# Editing a nanobody against a LysR-family protein

The target is a LysR-family regulatory helix-turn-helix protein from Thermoactinomycetaceae, possibly a single domain of it.

Target sequence: MEIYQLRYFLTIVKCKNFTKAAKQLHITQPALSKQMKCLEEEMRQKLLLRTRKGVQLTPEGKLLKKHAETILMEVEKVNQYIKKESV

Starting nanobody, numbered sequentially along the chain: QVQLQESGGGLVQAGGSLRLSCTYSGQNLYNSDIGWFRQAPGKERETVATIPRLVGVTQYADAVKGRFTISRDNAKDTVYLEMNSLKPEDTAVYYCASWRDDDDEPPEYNWGQGTQVTVSS

This is the structural model for those sequences.
Amino acid sequence: MEIYQLRYFLTIVKCKNFTKAAKQLHITQPALSKQMKCLEEEMRQKLLLRTRKGVQLTPEGKLLKKHAETILMEVEKVNQYIKKESV
Amino acid sequence: QVQLQESGGGLVQAGGSLRLSCTYSGQNLYNSDIGWFRQAPGKERETVATIPRLVGVTQYADAVKGRFTISRDNAKDTVYLEMNSLKPEDTAVYYCASWRDDDDEPPEYNWGQGTQVTVSS
Repeated sequence: MEIYQLRYFLTIVKCKNFTKAAKQLHITQPALSKQMKCLEEEMRQKLLLRTRKGVQLTPEGKLLKKHAETILMEVEKVNQYIKKESV
Repeated sequence: QVQLQESGGGLVQAGGSLRLSCTYSGQNLYNSDIGWFRQAPGKERETVATIPRLVGVTQYADAVKGRFTISRDNAKDTVYLEMNSLKPEDTAVYYCASWRDDDDEPPEYNWGQGTQVTVSS
């Protein structure tokens, strides 16, 4: 599980659309979809469901969203502490 | 307890520039969605520019795209709005805000007091 996969996952959740998320991330939709399949295979769980109304989270996807937000928040804190002298 | 204080408003000629600042106290900025809003007399408050927390892209209202730039400096707990090529229709009270947009609940906004921007022709 990689930090960039968590960013991809949360971006899909926010956009509710793979194509929109891929555009914001500056990658192709097939590349984004492949990374999400890799993540789901590693977790041995479905995280995302494509529906007629867009992308929805499974229960496991909701759990990952909560933890991924915490992980990315801690990454931002580390970056801030390291960069505090660059003002 | 998050508190927000705007500064940098004033009177400027059309075509001019202003820089608004919003200083946050309490929680750190990267854990909040942040933005600038404005309200002209007799109109509803409208979104000007936003920066989402964690992931996503900065958004601008169509009316300000290419002229205004929002930025954040987490080390100084400050959000900026650079306003260039100002027009009389940009005249409004400008507010900064922070919130958390969670799927399960409506967002609770924290608002600043507002700063007046007046653009004369």

Every structure and binding outcome here comes from prediction, not measurement.

## D33→S and L54→G

Q: The binder's D33 in CDR1 grazes target K14, and its L54 in CDR2 rests on target E69, L72 and M73. What happens with serine at 33 and glycine at 54?

A: Computed binding goes down, and no reliable pose emerges. Glycine probably leaves a hydrophobic patch uncovered, though the lost charge at 33 may also matter. The starting design remains the baseline.

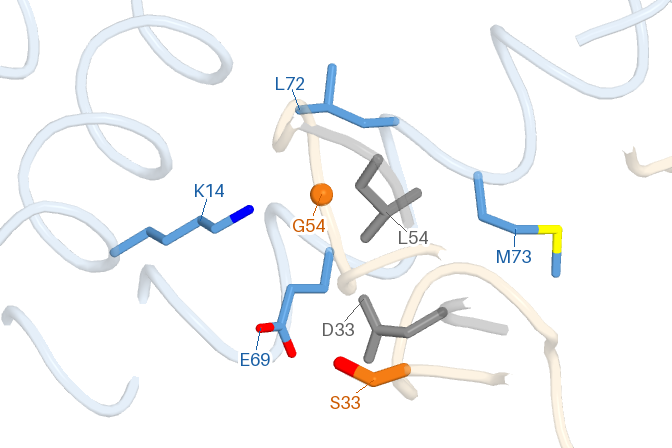
L54→G and D33→S, with old side chains in gray, new ones in orange, and target K14, E69, L72 and M73 in blue. Only one of the repeated predictions is pictured each time, with dashes for its possible hydrogen bonds; the text counts only contacts that most of the models share.

## V55→I

Q: The binder's V55 in CDR2 leans on target L10. How does isoleucine, one carbon larger, compare?

A: It is inferior by the score and has no dependable pose, so valine stays. The extra carbon may fit poorly in the loop as it stands.

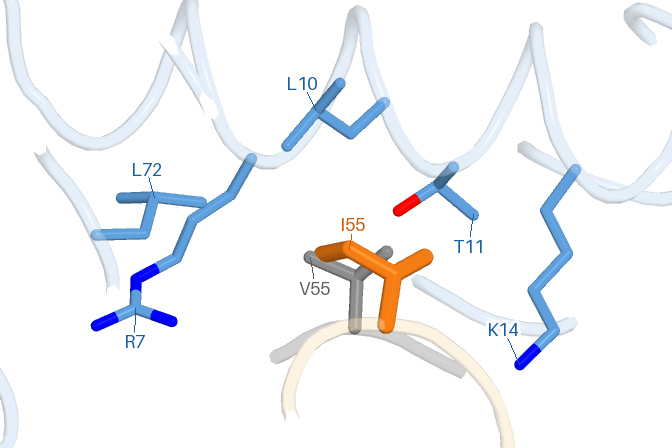
V55→I near target L10, T11 and K14.

## L54→Y

Q: Binder L54 lies against the target helix carrying E69, L72 and M73. What does tyrosine do there?

A: The edit is computed to be unfavorable and is dropped. The binder's placement becomes uncertain, perhaps because a rigid, polar-tipped ring matches this surface less well than leucine.

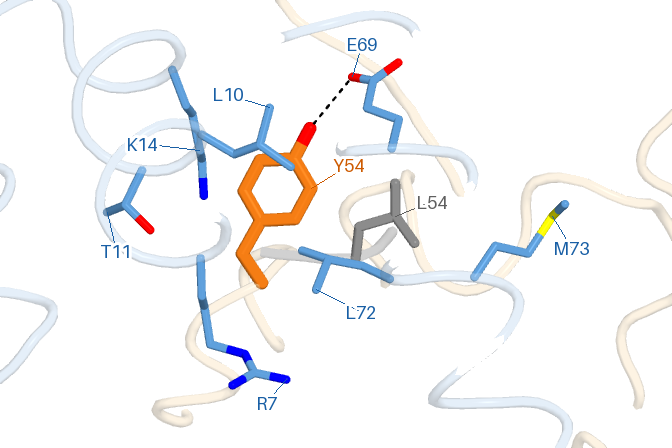
L54→Y near target L10, E69, L72 and M73.

## V57→Q

Q: The binder's V57 in CDR2 touches target Q24. What follows from a longer, polar glutamine?

A: Computed binding is essentially unchanged, and the baseline keeps valine. Glutamine also rests against Q24, suggesting that either side chain can supply this contact.

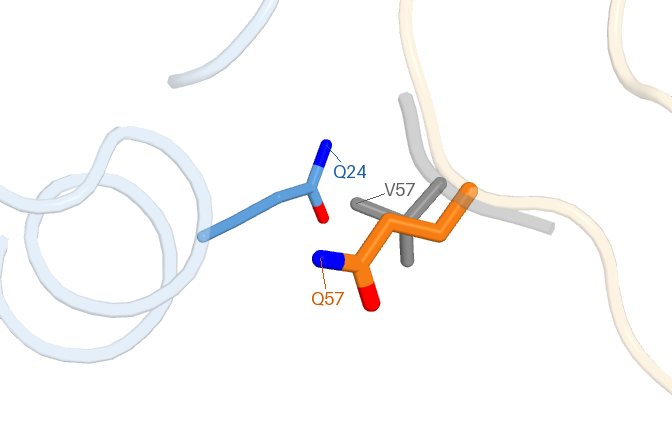
V57→Q beside target Q24.

## V55→D

Q: What if binder V55, which contacts target L10, becomes a negatively charged aspartate?

A: The variant comes out behind in the prediction and is set aside. It has no trustworthy pose, plausibly because a carboxylate is costly to shield from water beside a leucine.

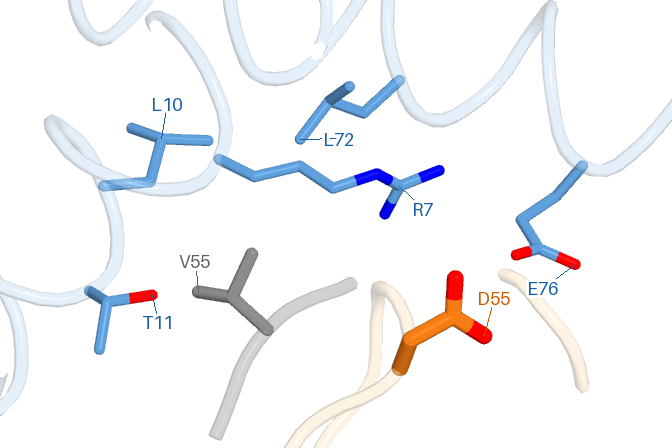
V55→D laid onto the baseline's pose, near target R7, L10 and L72.

## V55→N and V57→I

Q: Binder V55 meets target L10, and binder V57 meets target Q24. How do asparagine at 55 and isoleucine at 57 fare?

A: The pair is inferior by the score, with no settled pose, and neither edit is kept. A polar amide beside L10 is a likely cause, but the two effects cannot be separated.

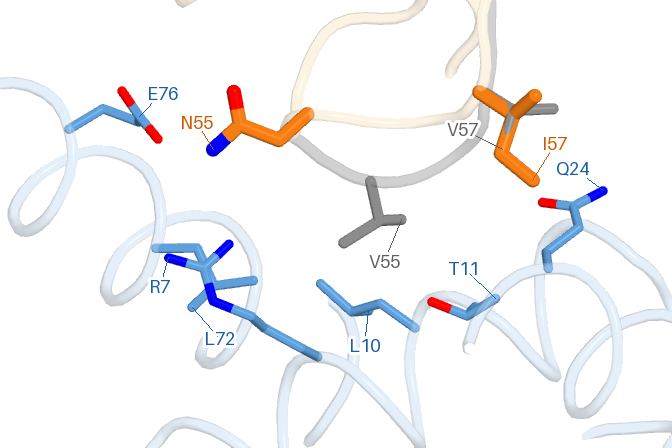
V55→N and V57→I laid onto the baseline's pose, near target L10 and Q24.

## R53→L

Q: The binder's R53 in CDR2 forms a salt bridge with target E69. What happens when uncharged leucine replaces it?

A: Computed binding goes up, and R53→L enters the baseline. L53 only brushes target M73 and E76, but the pose shifts. Binder D33 gains a salt bridge with target K14, binder Y30 leaves target E76 for E69 and T70, and binder N31 loses target M73. The benefit probably comes from this repositioning, so a salt bridge can be worth trading away.

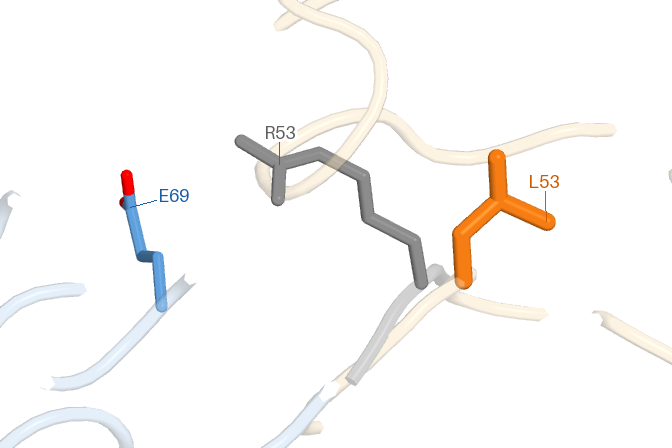
R53→L beside target E69.

## L54→R and D102→N

Q: Binder L54 still covers target E69, L72 and M73, while D102 in CDR3 skims target K16. What do arginine at 54 and asparagine at 102 bring?

A: Together they are computed to be unfavorable, and the baseline stands. No clear pose is found. Arginine could in principle pair with E69, but its charge may suit L72 and M73 poorly; the share of D102→N is unknown.

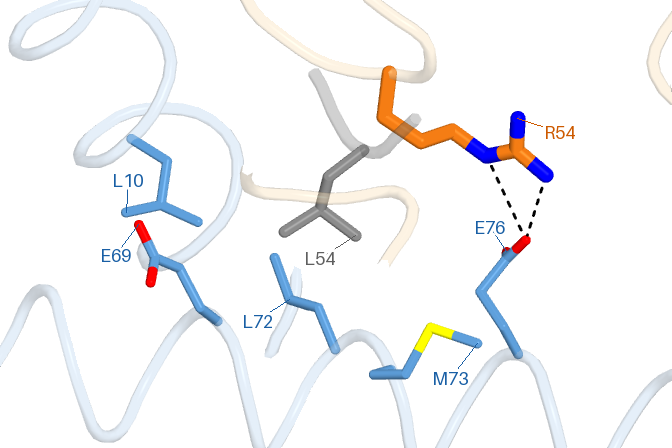
L54→R near target E69, L72 and M73.

## Y30→F and L54→G

Q: The binder's Y30 in CDR1 lies on target E69, T70 and M73, and its L54 on target E69, L72 and M73. What if Y30 loses its hydroxyl and L54 its whole side chain?

A: Computed binding goes down, the pose is uncertain, and both edits are discarded. Both variants containing L54→G have fallen behind, which points to the missing leucine without isolating it.

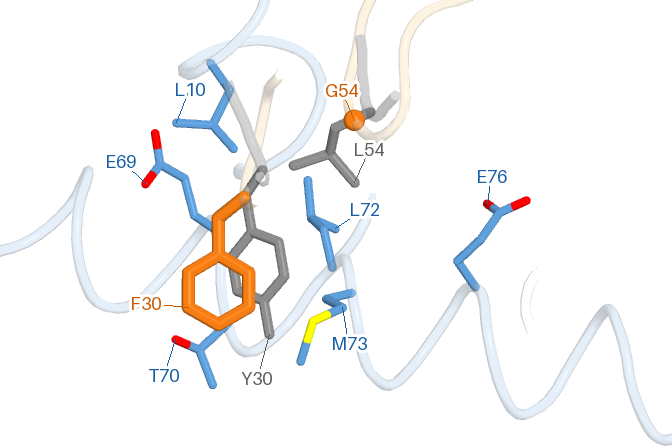
Y30→F and L54→G near target E69, T70, L72 and M73.

## V57→T and D101→N

Q: Binder V57 sits against target Q24, and D101 in CDR3 has slight contact with target K16. How do the similarly shaped threonine and asparagine compare?

A: They come out far behind in the prediction, with no reliable pose, and are dropped. Since position 57 tolerated polar glutamine earlier, losing a negative charge near target lysines is a plausible but unproven cause.

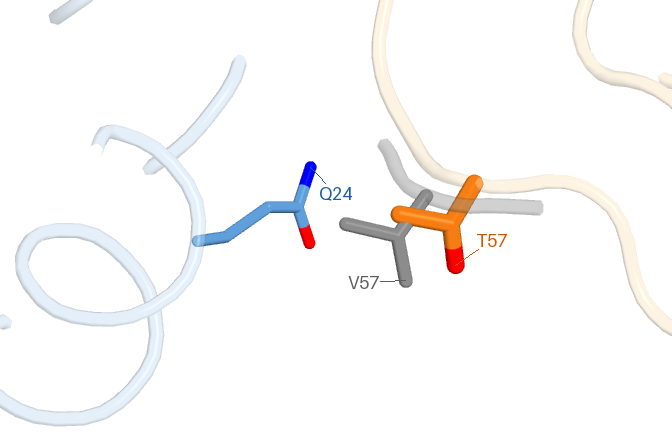
V57→T beside target Q24.

## R100→I

Q: The binder's R100 in CDR3 has no consistent contact with the target. Does isoleucine there change anything?

A: The variant is superior by the score and becomes the baseline. I100 makes no lasting contact either. Elsewhere, binder framework residue S71 gains a hydrogen bond to target S86 and binder Y80 settles against that serine, while binder Y30 loses target T70. The effect seems indirect, perhaps through loop shape or reduced positive charge near a lysine-rich surface.

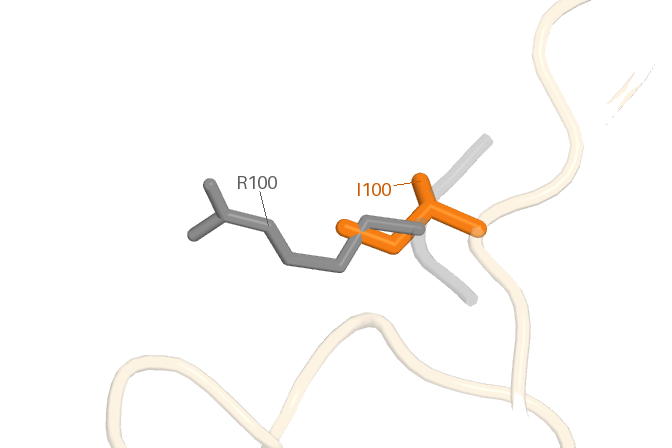
R100→I, with no target residue close enough to draw.

## L29→T

Q: The binder's L29 in CDR1 also lacks a regular partner on the target. What does a smaller, polar threonine do?

A: Computed binding goes down, so leucine stays. T29 finds no steady partner, and binder S71, R72 and N74 lose contacts with target S86, V87 and E76, respectively. Leucine may support the loop and nearby framework from within.

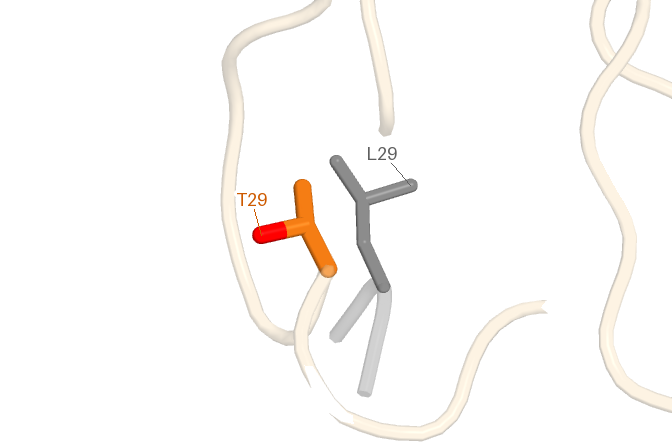
L29→T, with no target residue within drawing range.

## L54→Y alongside L53 and I100

Q: The baseline now carries R53→L and R100→I, and its L54 still meets target E69, L72 and M73. How does tyrosine at 54 fare in this setting?

A: It is far inferior by the score and is not kept. Again the binder cannot be placed with confidence, suggesting that the mismatch between ring and patch persists.

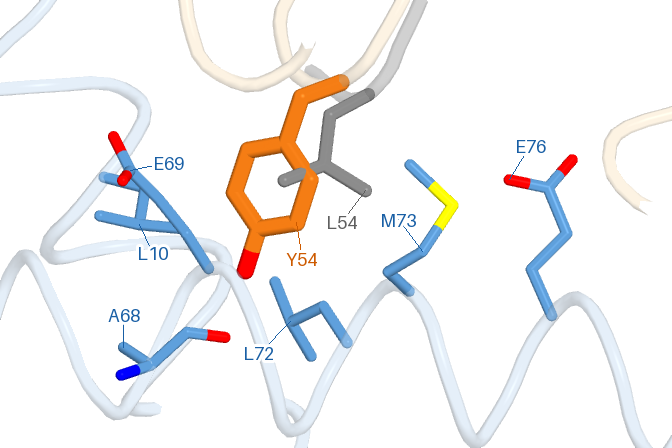
L54→Y laid onto the baseline's pose, near target E69, L72 and M73.

## P52→A and V55→I

Q: The binder's P52 in CDR2 just reaches target K14. Its V55 contacts target L10 and K14, with a backbone hydrogen bond to the latter. What comes of alanine at 52 with isoleucine at 55?

A: The pair comes out ahead in the prediction, and both edits join the baseline. In a shifted pose, A52 presses against K14, and I55 touches L10 and K14 without the hydrogen bond. Binder V57 gains target T11 and K14, and binder Y30 trades target E69 for K77. Binder S71 loses its hydrogen bond to target S86, and binder R72 its salt bridge with target E76.

V55→I alone fell behind in the starting design. Removing the rigid proline may let the loop accommodate isoleucine, although the intervening edits could also be responsible.

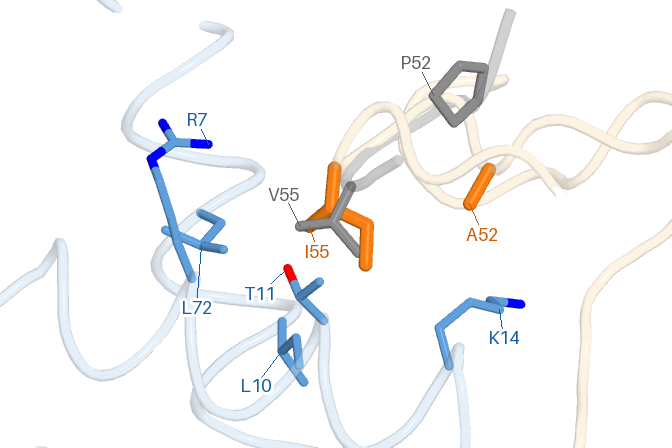
P52→A and V55→I near target L10, T11 and K14.

## D33→G

Q: Binder D33 forms a salt bridge with target K14. What happens with glycine in its place?

A: Computed binding goes down sharply, and aspartate is retained. G33 has no stable target contact. This lone edit suggests that the charge pair is a major anchor, though glycine may also loosen the backbone.

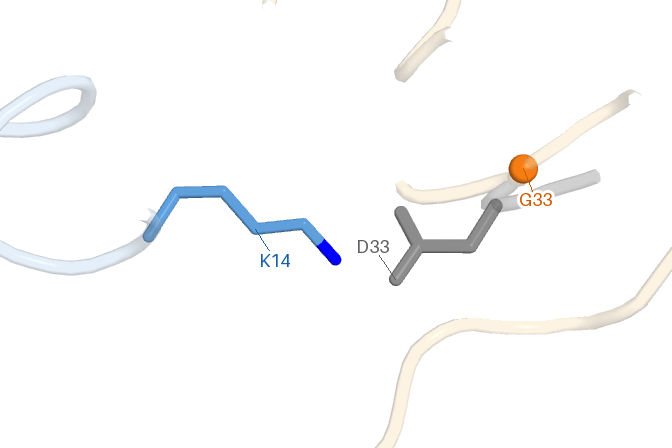
D33→G beside target K14.

## D103→Y and E105→V

Q: In the binder's CDR3, D103 lightly touches target L57 and K65, and E105 has no regular contact. What if they become tyrosine and valine, respectively?

A: The combination is computed to be favorable and becomes the baseline. Y103 hydrogen-bonds to the backbone of target L57, in a strand, and lies against target L57, K62 and K65. Binder D101 adds a backbone hydrogen bond to target K65, while V105 remains unengaged.

An aromatic ring suits leucine and the hydrocarbon stems of lysines, so tyrosine is a plausible contributor, but neither edit is tested alone.

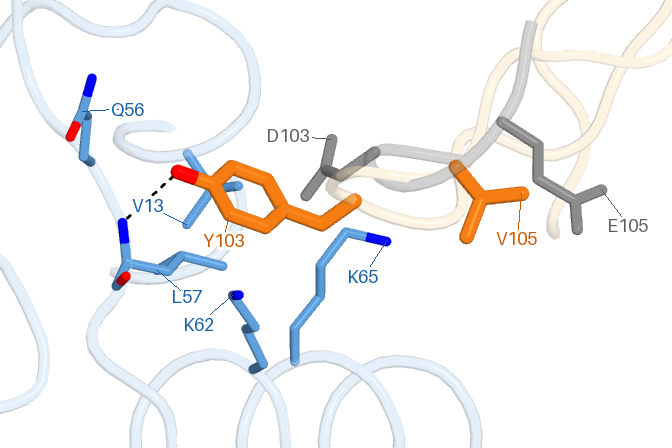
D103→Y and E105→V with target L57, K62 and K65.

## L54→I and Y103→N

Q: Binder L54 covers target E69, L72 and M73, and binder Y103 engages target L57, K62 and K65. How do isoleucine at 54 and asparagine at 103 compare?

A: The variant comes out far behind in the prediction, and the baseline holds. I54 keeps L72 and M73 but loses E69, N103 makes no persistent contact, and binder N31 loses target M73, which the baseline had regained. Both the missing ring and the altered branching may contribute.

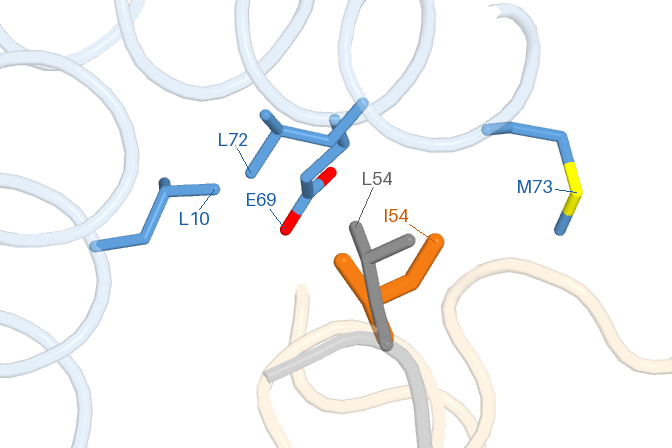
L54→I near target E69, L72 and M73.

## Y30→H and L54→F

Q: Binder Y30 now lies along target M73, E76, K77 and Q80, hydrogen-bonding to Q80, and binder L54 touches target E69, L72 and M73. What do histidine at 30 and phenylalanine at 54 do?

A: They are computed to be strongly unfavorable, and neither is kept. H30 retains only M73, while F54 contacts L72, M73 and E76 but not E69. Histidine may be too short to span the helix, and phenylalanine may sit awkwardly; their shares are unresolved.

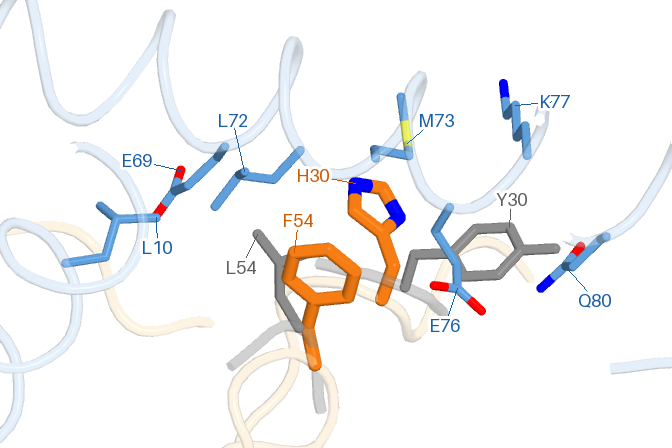
Y30→H and L54→F near target E69, L72, M73, E76, K77 and Q80.

## What this target wants from a binder

The best design carries P52→A, R53→L, V55→I, R100→I, D103→Y and E105→V. It comes out far ahead of the start in the prediction, with a confidently modelled interface.

Final sequence: QVQLQESGGGLVQAGGSLRLSCTYSGQNLYNSDIGWFRQAPGKERETVATIALLIGVTQYADAVKGRFTISRDNAKDTVYLEMNSLKPEDTAVYYCASWIDDYDVPPEYNWGQGTQVTVSS

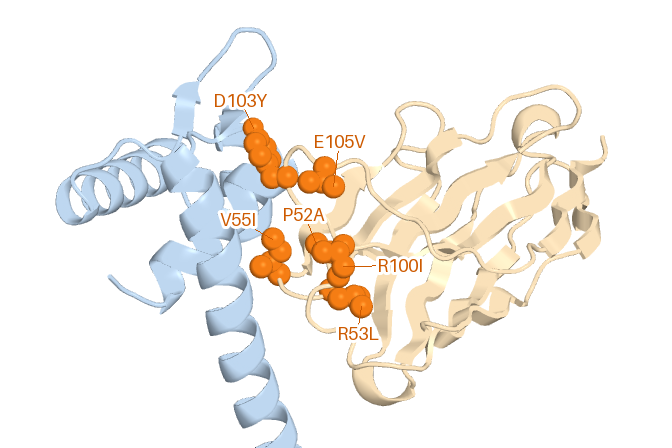
The whole final complex, with the target in pale blue, the binder in pale orange and side chains that differ from the start as orange spheres.

Along the target helix from E69 to Q80, the predictions favor leucine at binder position 54 and tyrosine at 30, with binder N31 also touching target M73.

Around target K14, they favor negative charge and compact nonpolar groups: binder D33 and D101 form salt bridges with it, while A52 and V57 rest against it. Binder I55 supplies a hydrophobic partner for target L10, though isoleucine comes out ahead only alongside other edits. Binder T58 and Q59 add backbone-mediated hydrogen bonds with target Q24 and K14, respectively.

In CDR3, the favored design sets Y103 against target L57, K62 and K65, and pairs D104 with target K62. Leucine at binder position 53 and isoleucine at 100 are preferred to arginine, apparently for indirect reasons.

The predictions argue against replacing binder L54, putting a polar residue at 55, or removing the acid at 33. They also disfavor threonine at 29, despite its lack of steady target contact. Losing binder Y30, D101 or Y103 looks risky too, although that evidence comes only from paired edits.